Interviewer: The target is a DUF4365 domain-containing protein from Pseudomonadota.

Target sequence: MPVQDDERERELVRMFNLVWDPAHQRAGLDAELFVEIGADRVRFEVEVKSTTGDTVSTARDVGMEHIKRWRRMMFVIGFYSREARRPELQRCLCLTPIDMEPWIASIESKILPDFKLADRAARRLELEDLFEVCGEQTTYSIQDAKRLHKSQWTSMQYEGALDAQDDAGRPRISQAKMLEILQLRSKYIAERGATLNNPHVTKTHLRPFFGTDREVAGNAWASSIRTLAEAFATQHPNHPAISRA

Starting minibinder: SKRSKEIKRLKKEVKENPDDFEIMAALLEALLASPDAKDRRRGRRFIFRIEWQFSGDNEKVEKLLKIIDQH

Backbone model:
């Protein structure tokens, strides 16, 4: 993301009085909205985006994890002037995951068949494939698993794979578990080849929301998103975007 | 064998027509259906090559899914 996008998104976070984790600003992740609904404290994750045009860029390497997350998030979109020296916020939309669903589904339709194929292809791998890739061993070490999955797991995840012992009783990884790691690795690689680079939220999707209660006016920003979130939680009380304490 | 000759023929056709999905799909079917474990292993890996090459083409990817589910 350009440096100016980060500053605009931080401005939006402040204007809507959201909770922001500075370590995750590049991902548009971990902005949070807290709302009191009766006696309940409710939390929403918020995707904060800005643009100087009429479409909105989203993320690099969009895959099914992005699709799943977007369906559980509120969206804040700031539309900034293209004025050279200091872009100014001109309009702002606050959208629920239901508002975003037509666009999310359109992106999903472009990648879901590839992600299904990646899963099915990986599930067909057998022990003979493991032996070809890693060599045949009765049991495998954590180091063997790290080489196979390119150290992409945490230490706890690798230790969680220990389900066997060698002749000396030392912890090892069974052939069956090692095959599962090969399947996971192969699926991961195939999925990475099927991601979309920076799909945009389209003008056609966004236009109907301008001039509605999804468009937030000036000095009422923090209260307006909270009113929208309260209405959403009331209308859809079991929606997975709603985290209750 | 008859299947072994078919696989050899299809391998040659893929080499000569490296962008032809239908030829690649035919080779995949033959490999996955083979009684030879080596051919089946090659078929399982060939799925990933075809997917890489035709990624984003939903019609072809759906055809691959059908082949995999049938074999």
């Amino acid at each position: 993301m350009p440096v100016q996008d980060d500053e605009r998104e931080r401005e939006l976070v402040r204007m809507f009085n959201l909770v922001w984790d500075p370590a995750h600003q590049r991902a548009g992740l971990d902005a949070e909205l807290f709302v009191e609904i009766g006696a309940d404290r409710v939390r929403f994750e918020v995707e904060v985006k800005s643009t100087t045009g009429d479409t909105v860029s989203t993320a690099r390497d969009v895959g099914m994890e992005h699709i799943k997350r977007w369906r559980r998030m509120m969206f804040v979109i700031g539309f900034y002037s293209r004025e050279a020296r200091r872009p100014e916020l001109q309009r702002c939309l606050c959208l629920t995951p239901i508002d975003m669903e037509p666009w999310i589904a359109s992106i999903e339709s472009k990648i879901l068949p590839d992600f299904k194929l990646a899963d099915r292809a990986a599930r067909r791998l057998e022990l003979e494939d493991l032996f070809e890739v890693c060599g045949e061993q009765t049991t495998y070490s954590i180091q063997d698993a790290k080489r196979l999955h390119k150290s992409q797991w945490t230490s706890m995840q690798y230790e969680g794979a220990l389900d066997a012992q060698d002749d000396a009783g030392r912890p090892r990884i069974s052939q069956a578990k090692m095959l599962e790691i090969l399947q996971l690795r192969s699926k991961y690689i195939a999925e990475r080849g099927a991601t979309l680079n920076n799909p945009h939220v389209t003008k056609t999707h966004l236009r109907p929301f301008f001039g509605t209660d999804r468009e937030v006016a000036g000095n009422a920003w923090a209260s307006s998103i909270r009113t929208l979130a309260e209405a959403f939680a009331t209308q859809h009380p079991n929606h997975p975007a709603i985290s209750r304490a | 064998s008859k299947r072994s000759k078919e696989i050899k023929r299809l391998k040659k056709e893929v080499k000569e027509n490296p962008d032809d999905f239908e030829i690649m799909a035919a080779l995949l079917e033959a490999l996955l259906a083979s009684p030879d474990a080596k051919d089946r292993r090659r078929g399982r890996r060939f799925i990933f090559r075809i997917e890489w090459q035709f990624s984003g083409d939903n019609e072809k990817v759906e055809k691959l899914l059908k082949i995999i589910d049938q074999h």

Designer: All structures and binding effects here are computed estimates that only experiments could confirm.

Interviewer: What does R41A/R44Y/E51L do to the starting binder?

Designer: All three sit in helix 3. Arg41 touches target Glu128 and Asp129, Arg44 forms salt bridges with Glu126 and Asp129, and Glu51 meets Leu117. Predicted affinity decreases sharply, with no reliable pose. Losing two positive charges beside an acidic patch may contribute, though no mutation is isolated.

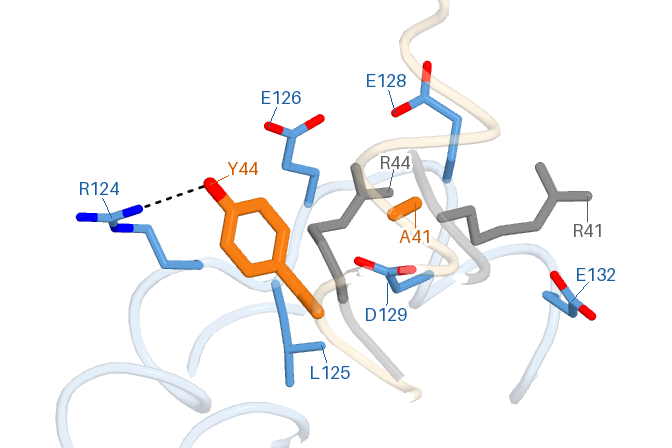
R44Y and R41A near target Glu126, Glu128 and Asp129, with old side chains gray, new ones orange and target residues blue. Each close-up shows one of several predicted models, with close polar atoms joined by dashes; the text goes by what most predictions agree on, which may be fewer bonds.

Interviewer: And I68Q, in helix 4?

Designer: Ile68 hydrogen-bonds to target Arg124 through its backbone. The variant is a much poorer predicted binder and cannot be placed confidently. Glutamine has the same backbone, so the position probably prefers a nonpolar side chain.

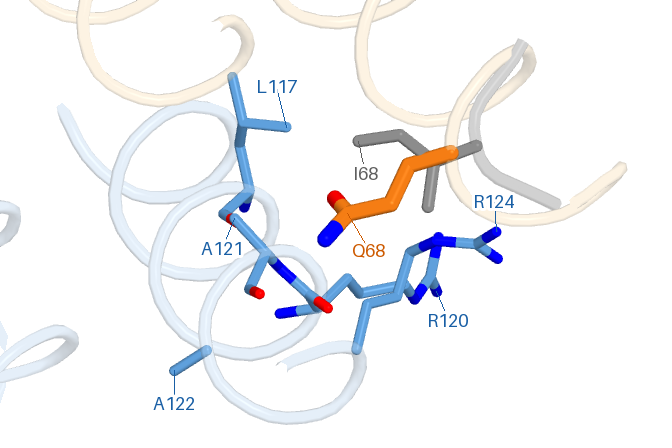
I68Q overlaid on the earlier pose, near target Arg120 and Arg124.

Interviewer: What about its neighbor, with D69Q?

Designer: Asp69 forms a salt bridge with target Arg120. The mutation is expected to hurt badly, leaving the pose uncertain. Glutamine's extra length, lack of charge or both may be responsible.

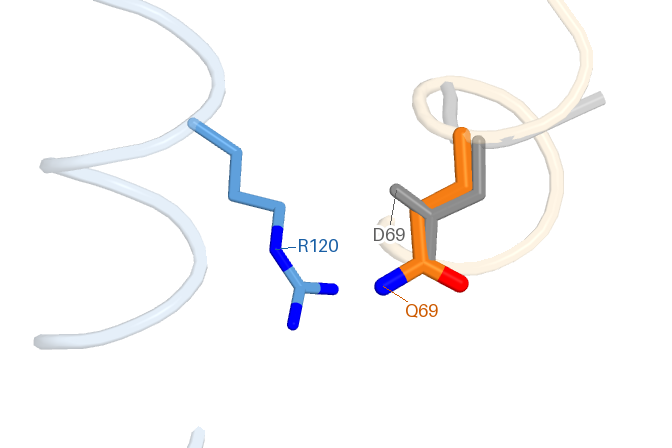
D69Q overlaid on the earlier pose, beside target Arg120.

Interviewer: How does S4A fare?

Designer: Ser4, in helix 1, has no lasting target contact. The swap is predicted to be neutral, probably because alanine also stays clear of the interface. The starting design remains the baseline, our best so far.

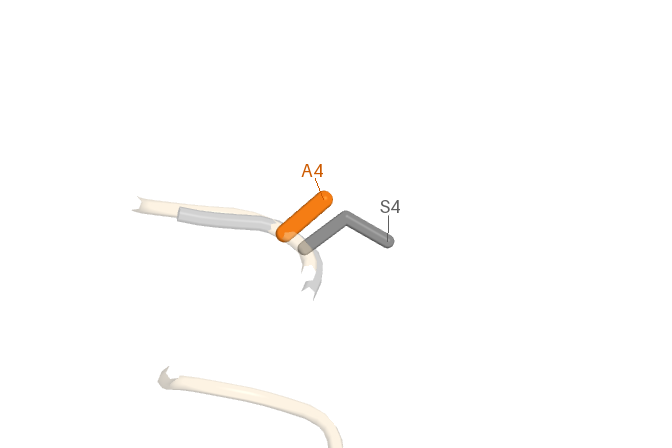
S4A, with no target residue close enough to draw.

Interviewer: What happens with I68L?

Designer: It again replaces the isoleucine whose backbone binds target Arg124. Predicted affinity increases. Leucine keeps that bond and rests against Arg120 and Arg124, so its shape seems to suit the hydrocarbon stems of these arginines. This becomes the baseline.

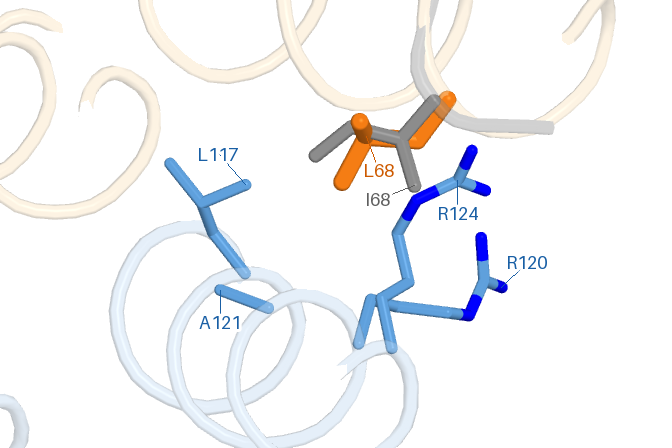
I68L among target Leu117, Arg120, Ala121 and Arg124.

Interviewer: Next is E51M.

Designer: Glu51 touches target Leu117, close to the like-charged Asp114. Predicted affinity is essentially unchanged, so the baseline stands. Methionine removes the charge and contacts Leu117 and Ala118, while binder Leu68 also reaches Leu117. The contacts don't explain why this brings no gain.

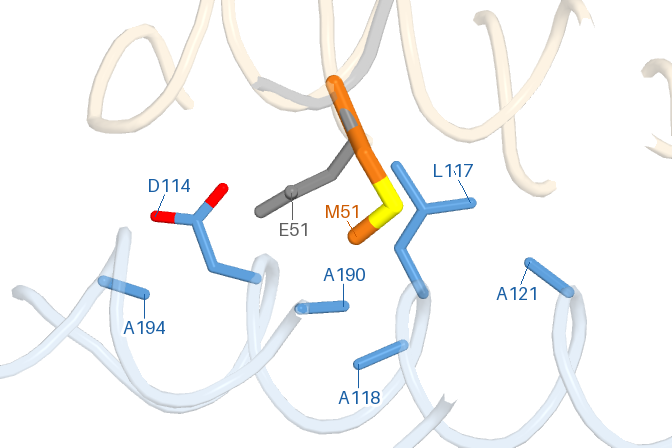
E51M near target Asp114, Leu117 and Ala118.

Interviewer: And R44L?

Designer: Arg44 lies against target Arg124 and pairs with Glu126 and Asp129. The mutation is predicted to be strongly deleterious, and no dependable pose emerges. Leucine cannot form those salt bridges, but its shape could also be at fault.

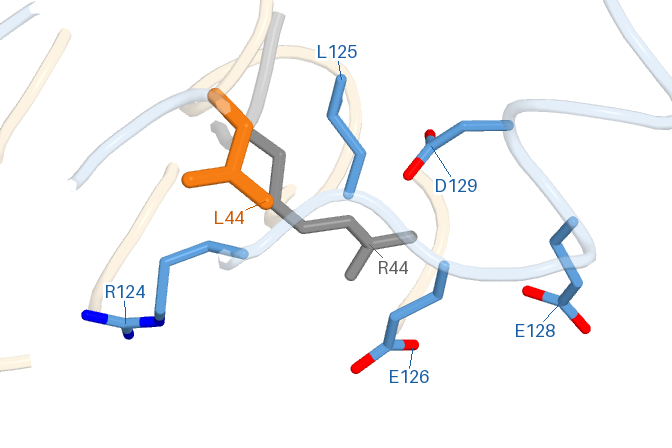
R44L near target Arg124, Glu126 and Asp129.

Interviewer: What comes of R41Q/F48L/N58R?

Designer: In this baseline Arg41 pairs with target Glu132. Phe48, in helix 3, nestles among Ala121, Ala122, Leu125, Ser186 and Ala190, and Asn58, in helix 4, hydrogen-bonds to the Ser109 backbone. Predicted affinity drops steeply.

Gln41 hydrogen-bonds to the acidic patch, but Leu48 retains only Ala121, and Arg58 just grazes Ser109 and Pro113. Binder Leu65 loses Arg120, and Leu68 its bond to Arg124. An underfilled pocket at 48 is one plausible cause among several.

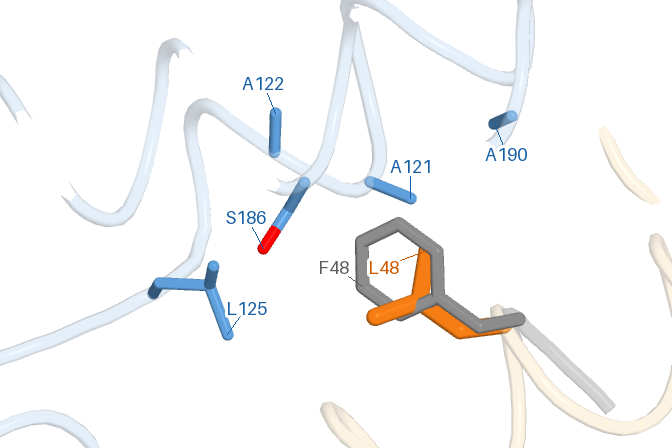
F48L among target Ala121, Ala122, Leu125, Ser186 and Ala190.

Interviewer: How about E51D/L68F/D69Y?

Designer: Glu51 meets target Leu117, Leu68 meets Arg120 and Arg124, and Asp69 pairs with Arg120. This is a far poorer predicted binder, without a settled pose. Adjacent aromatic rings might crowd the arginines, and aspartate keeps a negative charge near Asp114.

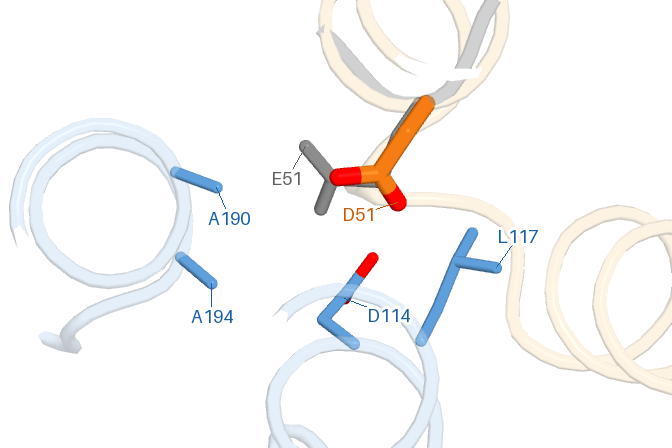
E51D overlaid on the baseline pose, near target Asp114 and Leu117.

Interviewer: And D69N alone?

Designer: It replaces the aspartate bridging to target Arg120. The predicted effect is neutral, and the baseline stays. Asparagine hydrogen-bonds to Arg120, suggesting that a short polar group can suffice without charge. The longer glutamine fared worse, although on a different baseline.

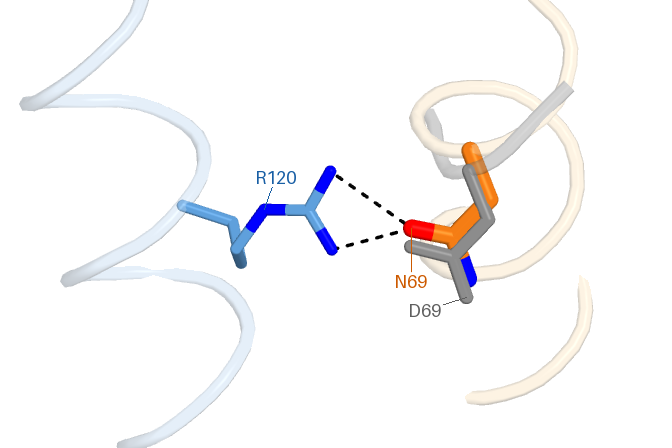
D69N beside target Arg120.

Interviewer: What does I47Q do?

Designer: Ile47, in helix 3, leans on target Ala121. Predicted affinity decreases greatly, and the pose becomes unreliable. A polar amide probably makes a poor partner for alanine's methyl group.

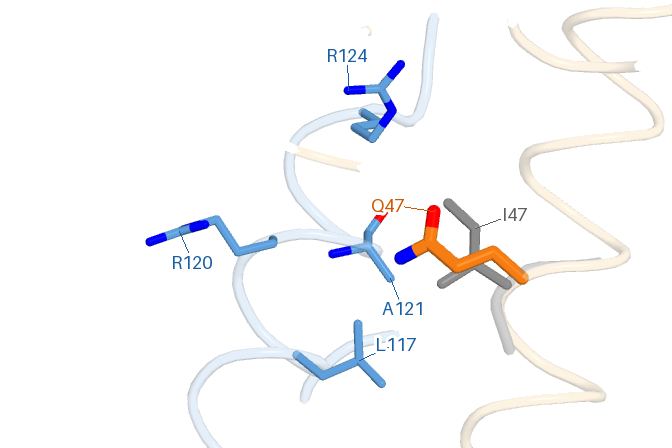
I47Q overlaid on the baseline pose, near target Leu117 and Ala121.

Interviewer: Then R41V/S55R/L68P?

Designer: Arg41 contacts target Glu128 and Glu132, Ser55 skims Asp114, Gly193 and Ala194 from a loop, and Leu68 lies along Arg120 and Arg124. The set is expected to hurt considerably, with no convincing pose. Proline could distort helix 4, though the other mutations may share the blame.

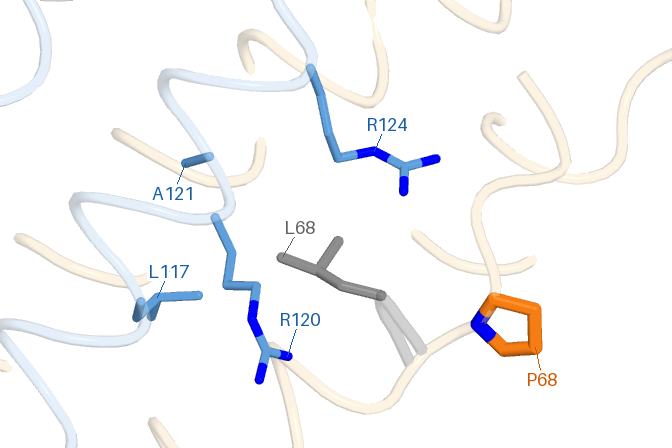
L68P overlaid on the baseline pose, near target Arg120 and Arg124.

Interviewer: What about F48L/E51Y/D69F?

Designer: Phe48 fills the target pocket around Ala121, Glu51 touches Leu117, and Asp69 pairs with Arg120. Together they are predicted to be highly deleterious, and the placement is uncertain. A smaller pocket residue and the loss of Arg120's polar partner could both matter.

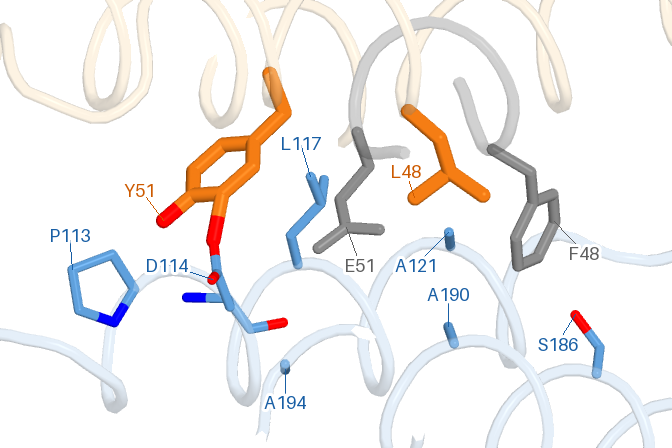
F48L and E51Y near target Asp114, Leu117, Ala121 and Ala190.

Interviewer: And R41S/S55H/V61M?

Designer: Arg41 pairs with target Glu132, Ser55 makes only glancing contacts, and Val61, in helix 4, touches Pro113, Asp114 and Leu117. The result is a better predicted binder and becomes the baseline.

Ser41 touches Glu128 and hydrogen-bonds to Asp129. His55 lies against Gly193 and Ala194, hydrogen-bonding to the Gly193 backbone, while Met61 keeps Pro113 and Asp114. Elsewhere, binder Leu68 gains Ala121 as Ile47 loses it, and Arg45 gives up its salt bridge with Glu132. Histidine's longer reach may help, but the credit cannot be divided.

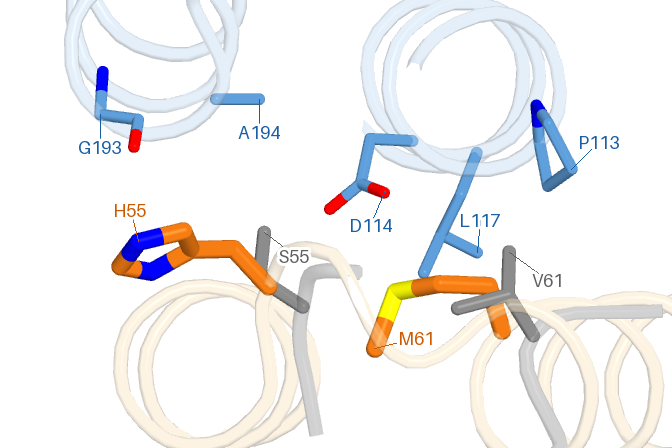
V61M and S55H near target Pro113, Asp114, Gly193 and Ala194.

Interviewer: How does R44I fare?

Designer: Arg44 now touches target Arg124 and Leu125 and still pairs with Glu126 and Asp129. Predicted affinity holds about level, so the baseline is kept. Isoleucine retains Arg124 and Leu125. Binder Ile47 regains Ala121 and Trp52 reaches Ile189, while Ser41 loses Glu128.

The salt bridges thus look dispensable here, perhaps offset by nonpolar contact. Leucine's very different result could reflect its shape or the earlier baseline.

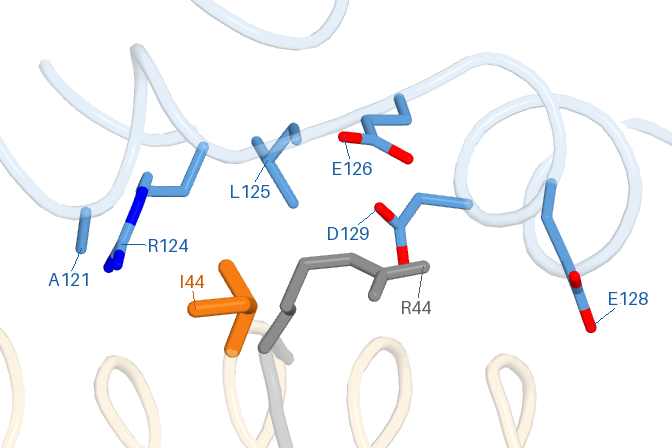
R44I near target Arg124, Leu125, Glu126 and Asp129.

Interviewer: What follows from R44E/L68W/D69S?

Designer: Arg44 pairs with target Glu126 and Asp129, Leu68 fits against Arg120, Ala121 and Arg124, and Asp69 pairs with Arg120. Predicted affinity falls a long way, with no trustworthy pose. Glutamate may repel the acidic patch, and tryptophan may be too bulky.

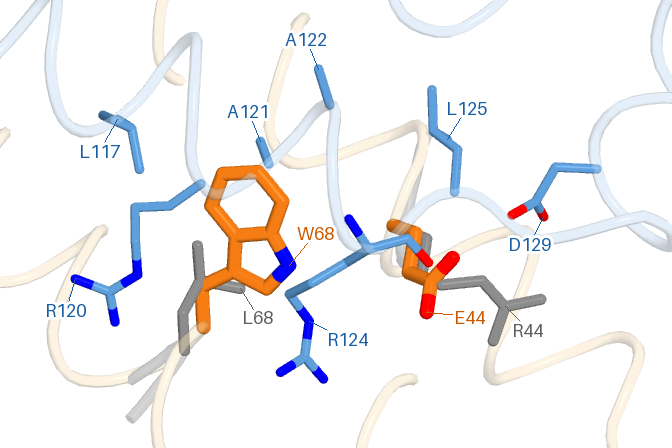
R44E and L68W overlaid on the baseline pose, near target Arg120, Arg124 and Asp129.

Interviewer: And E51K/E62R/L65F?

Designer: Glu51 sits by target Asp114 and Leu117. In helix 4, Glu62 brushes Pro113, and Leu65 lies across Lys116, Leu117 and Arg120. This is a much poorer predicted binder that finds no clear pose. Lysine could complement Asp114, but added positive charge near Lys116 or crowding by phenylalanine might outweigh that.

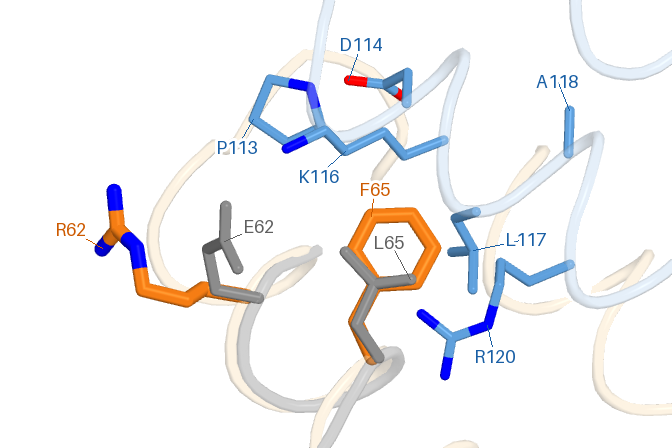
L65F and E62R overlaid on the baseline pose, near target Pro113, Lys116 and Arg120.

Interviewer: What about F48P?

Designer: Phe48 spans target Ala121, Ala122, Leu125, Ser186 and Ala190. The mutation is predicted to be severely deleterious, leaving no credible pose. Proline probably both vacates the pocket and disrupts helix 3.

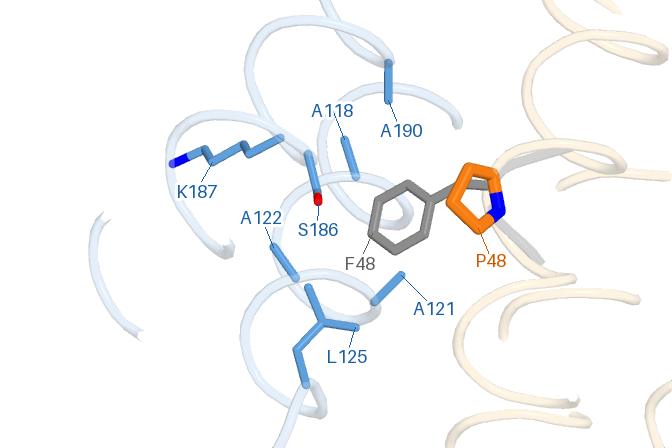
F48P overlaid on the baseline pose, near target Ala121, Leu125 and Ala190.

Interviewer: Which design is best overall?

Designer: The one combining I68L with R41S/S55H/V61M. It is a far better predicted binder than the start, with a confidently modelled interface.

Final sequence: SKRSKEIKRLKKEVKENPDDFEIMAALLEALLASPDAKDRSRGRRFIFRIEWQFHGDNEKMEKLLKILDQH

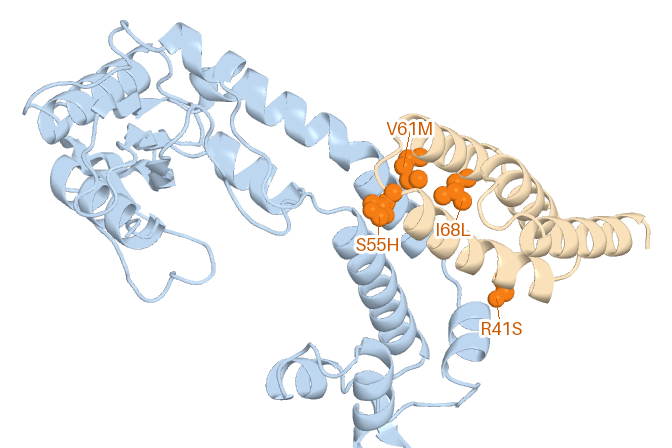
The final complex, with the target pale blue, the binder pale orange and side chains that differ from the start as orange spheres.

Interviewer: So what does this target want from a binder?

Designer: The predictions favor nonpolar side chains from helices 3 and 4 along the target's Pro113 to Leu125 stretch. That means phenylalanine at binder position 48, isoleucine at 47, and leucine at 65 and 68, with 68 the only individually demonstrated gain in the predictions.

Around that core, they favor short polar aspartate or asparagine at 69, facing target Arg120. Arginine at 44 complements the acidic patch, though isoleucine is tolerated in the final design. Ser41, His55 and Met61 are favored as a set, and position 51 accepts glutamate or methionine.

They argue against glutamine at 47, 68 or 69, leucine at 44 and proline at 48. Leucine at 48, aromatics at 68 or 69 and glutamate at 44 also look unfavorable, but appear only in combinations.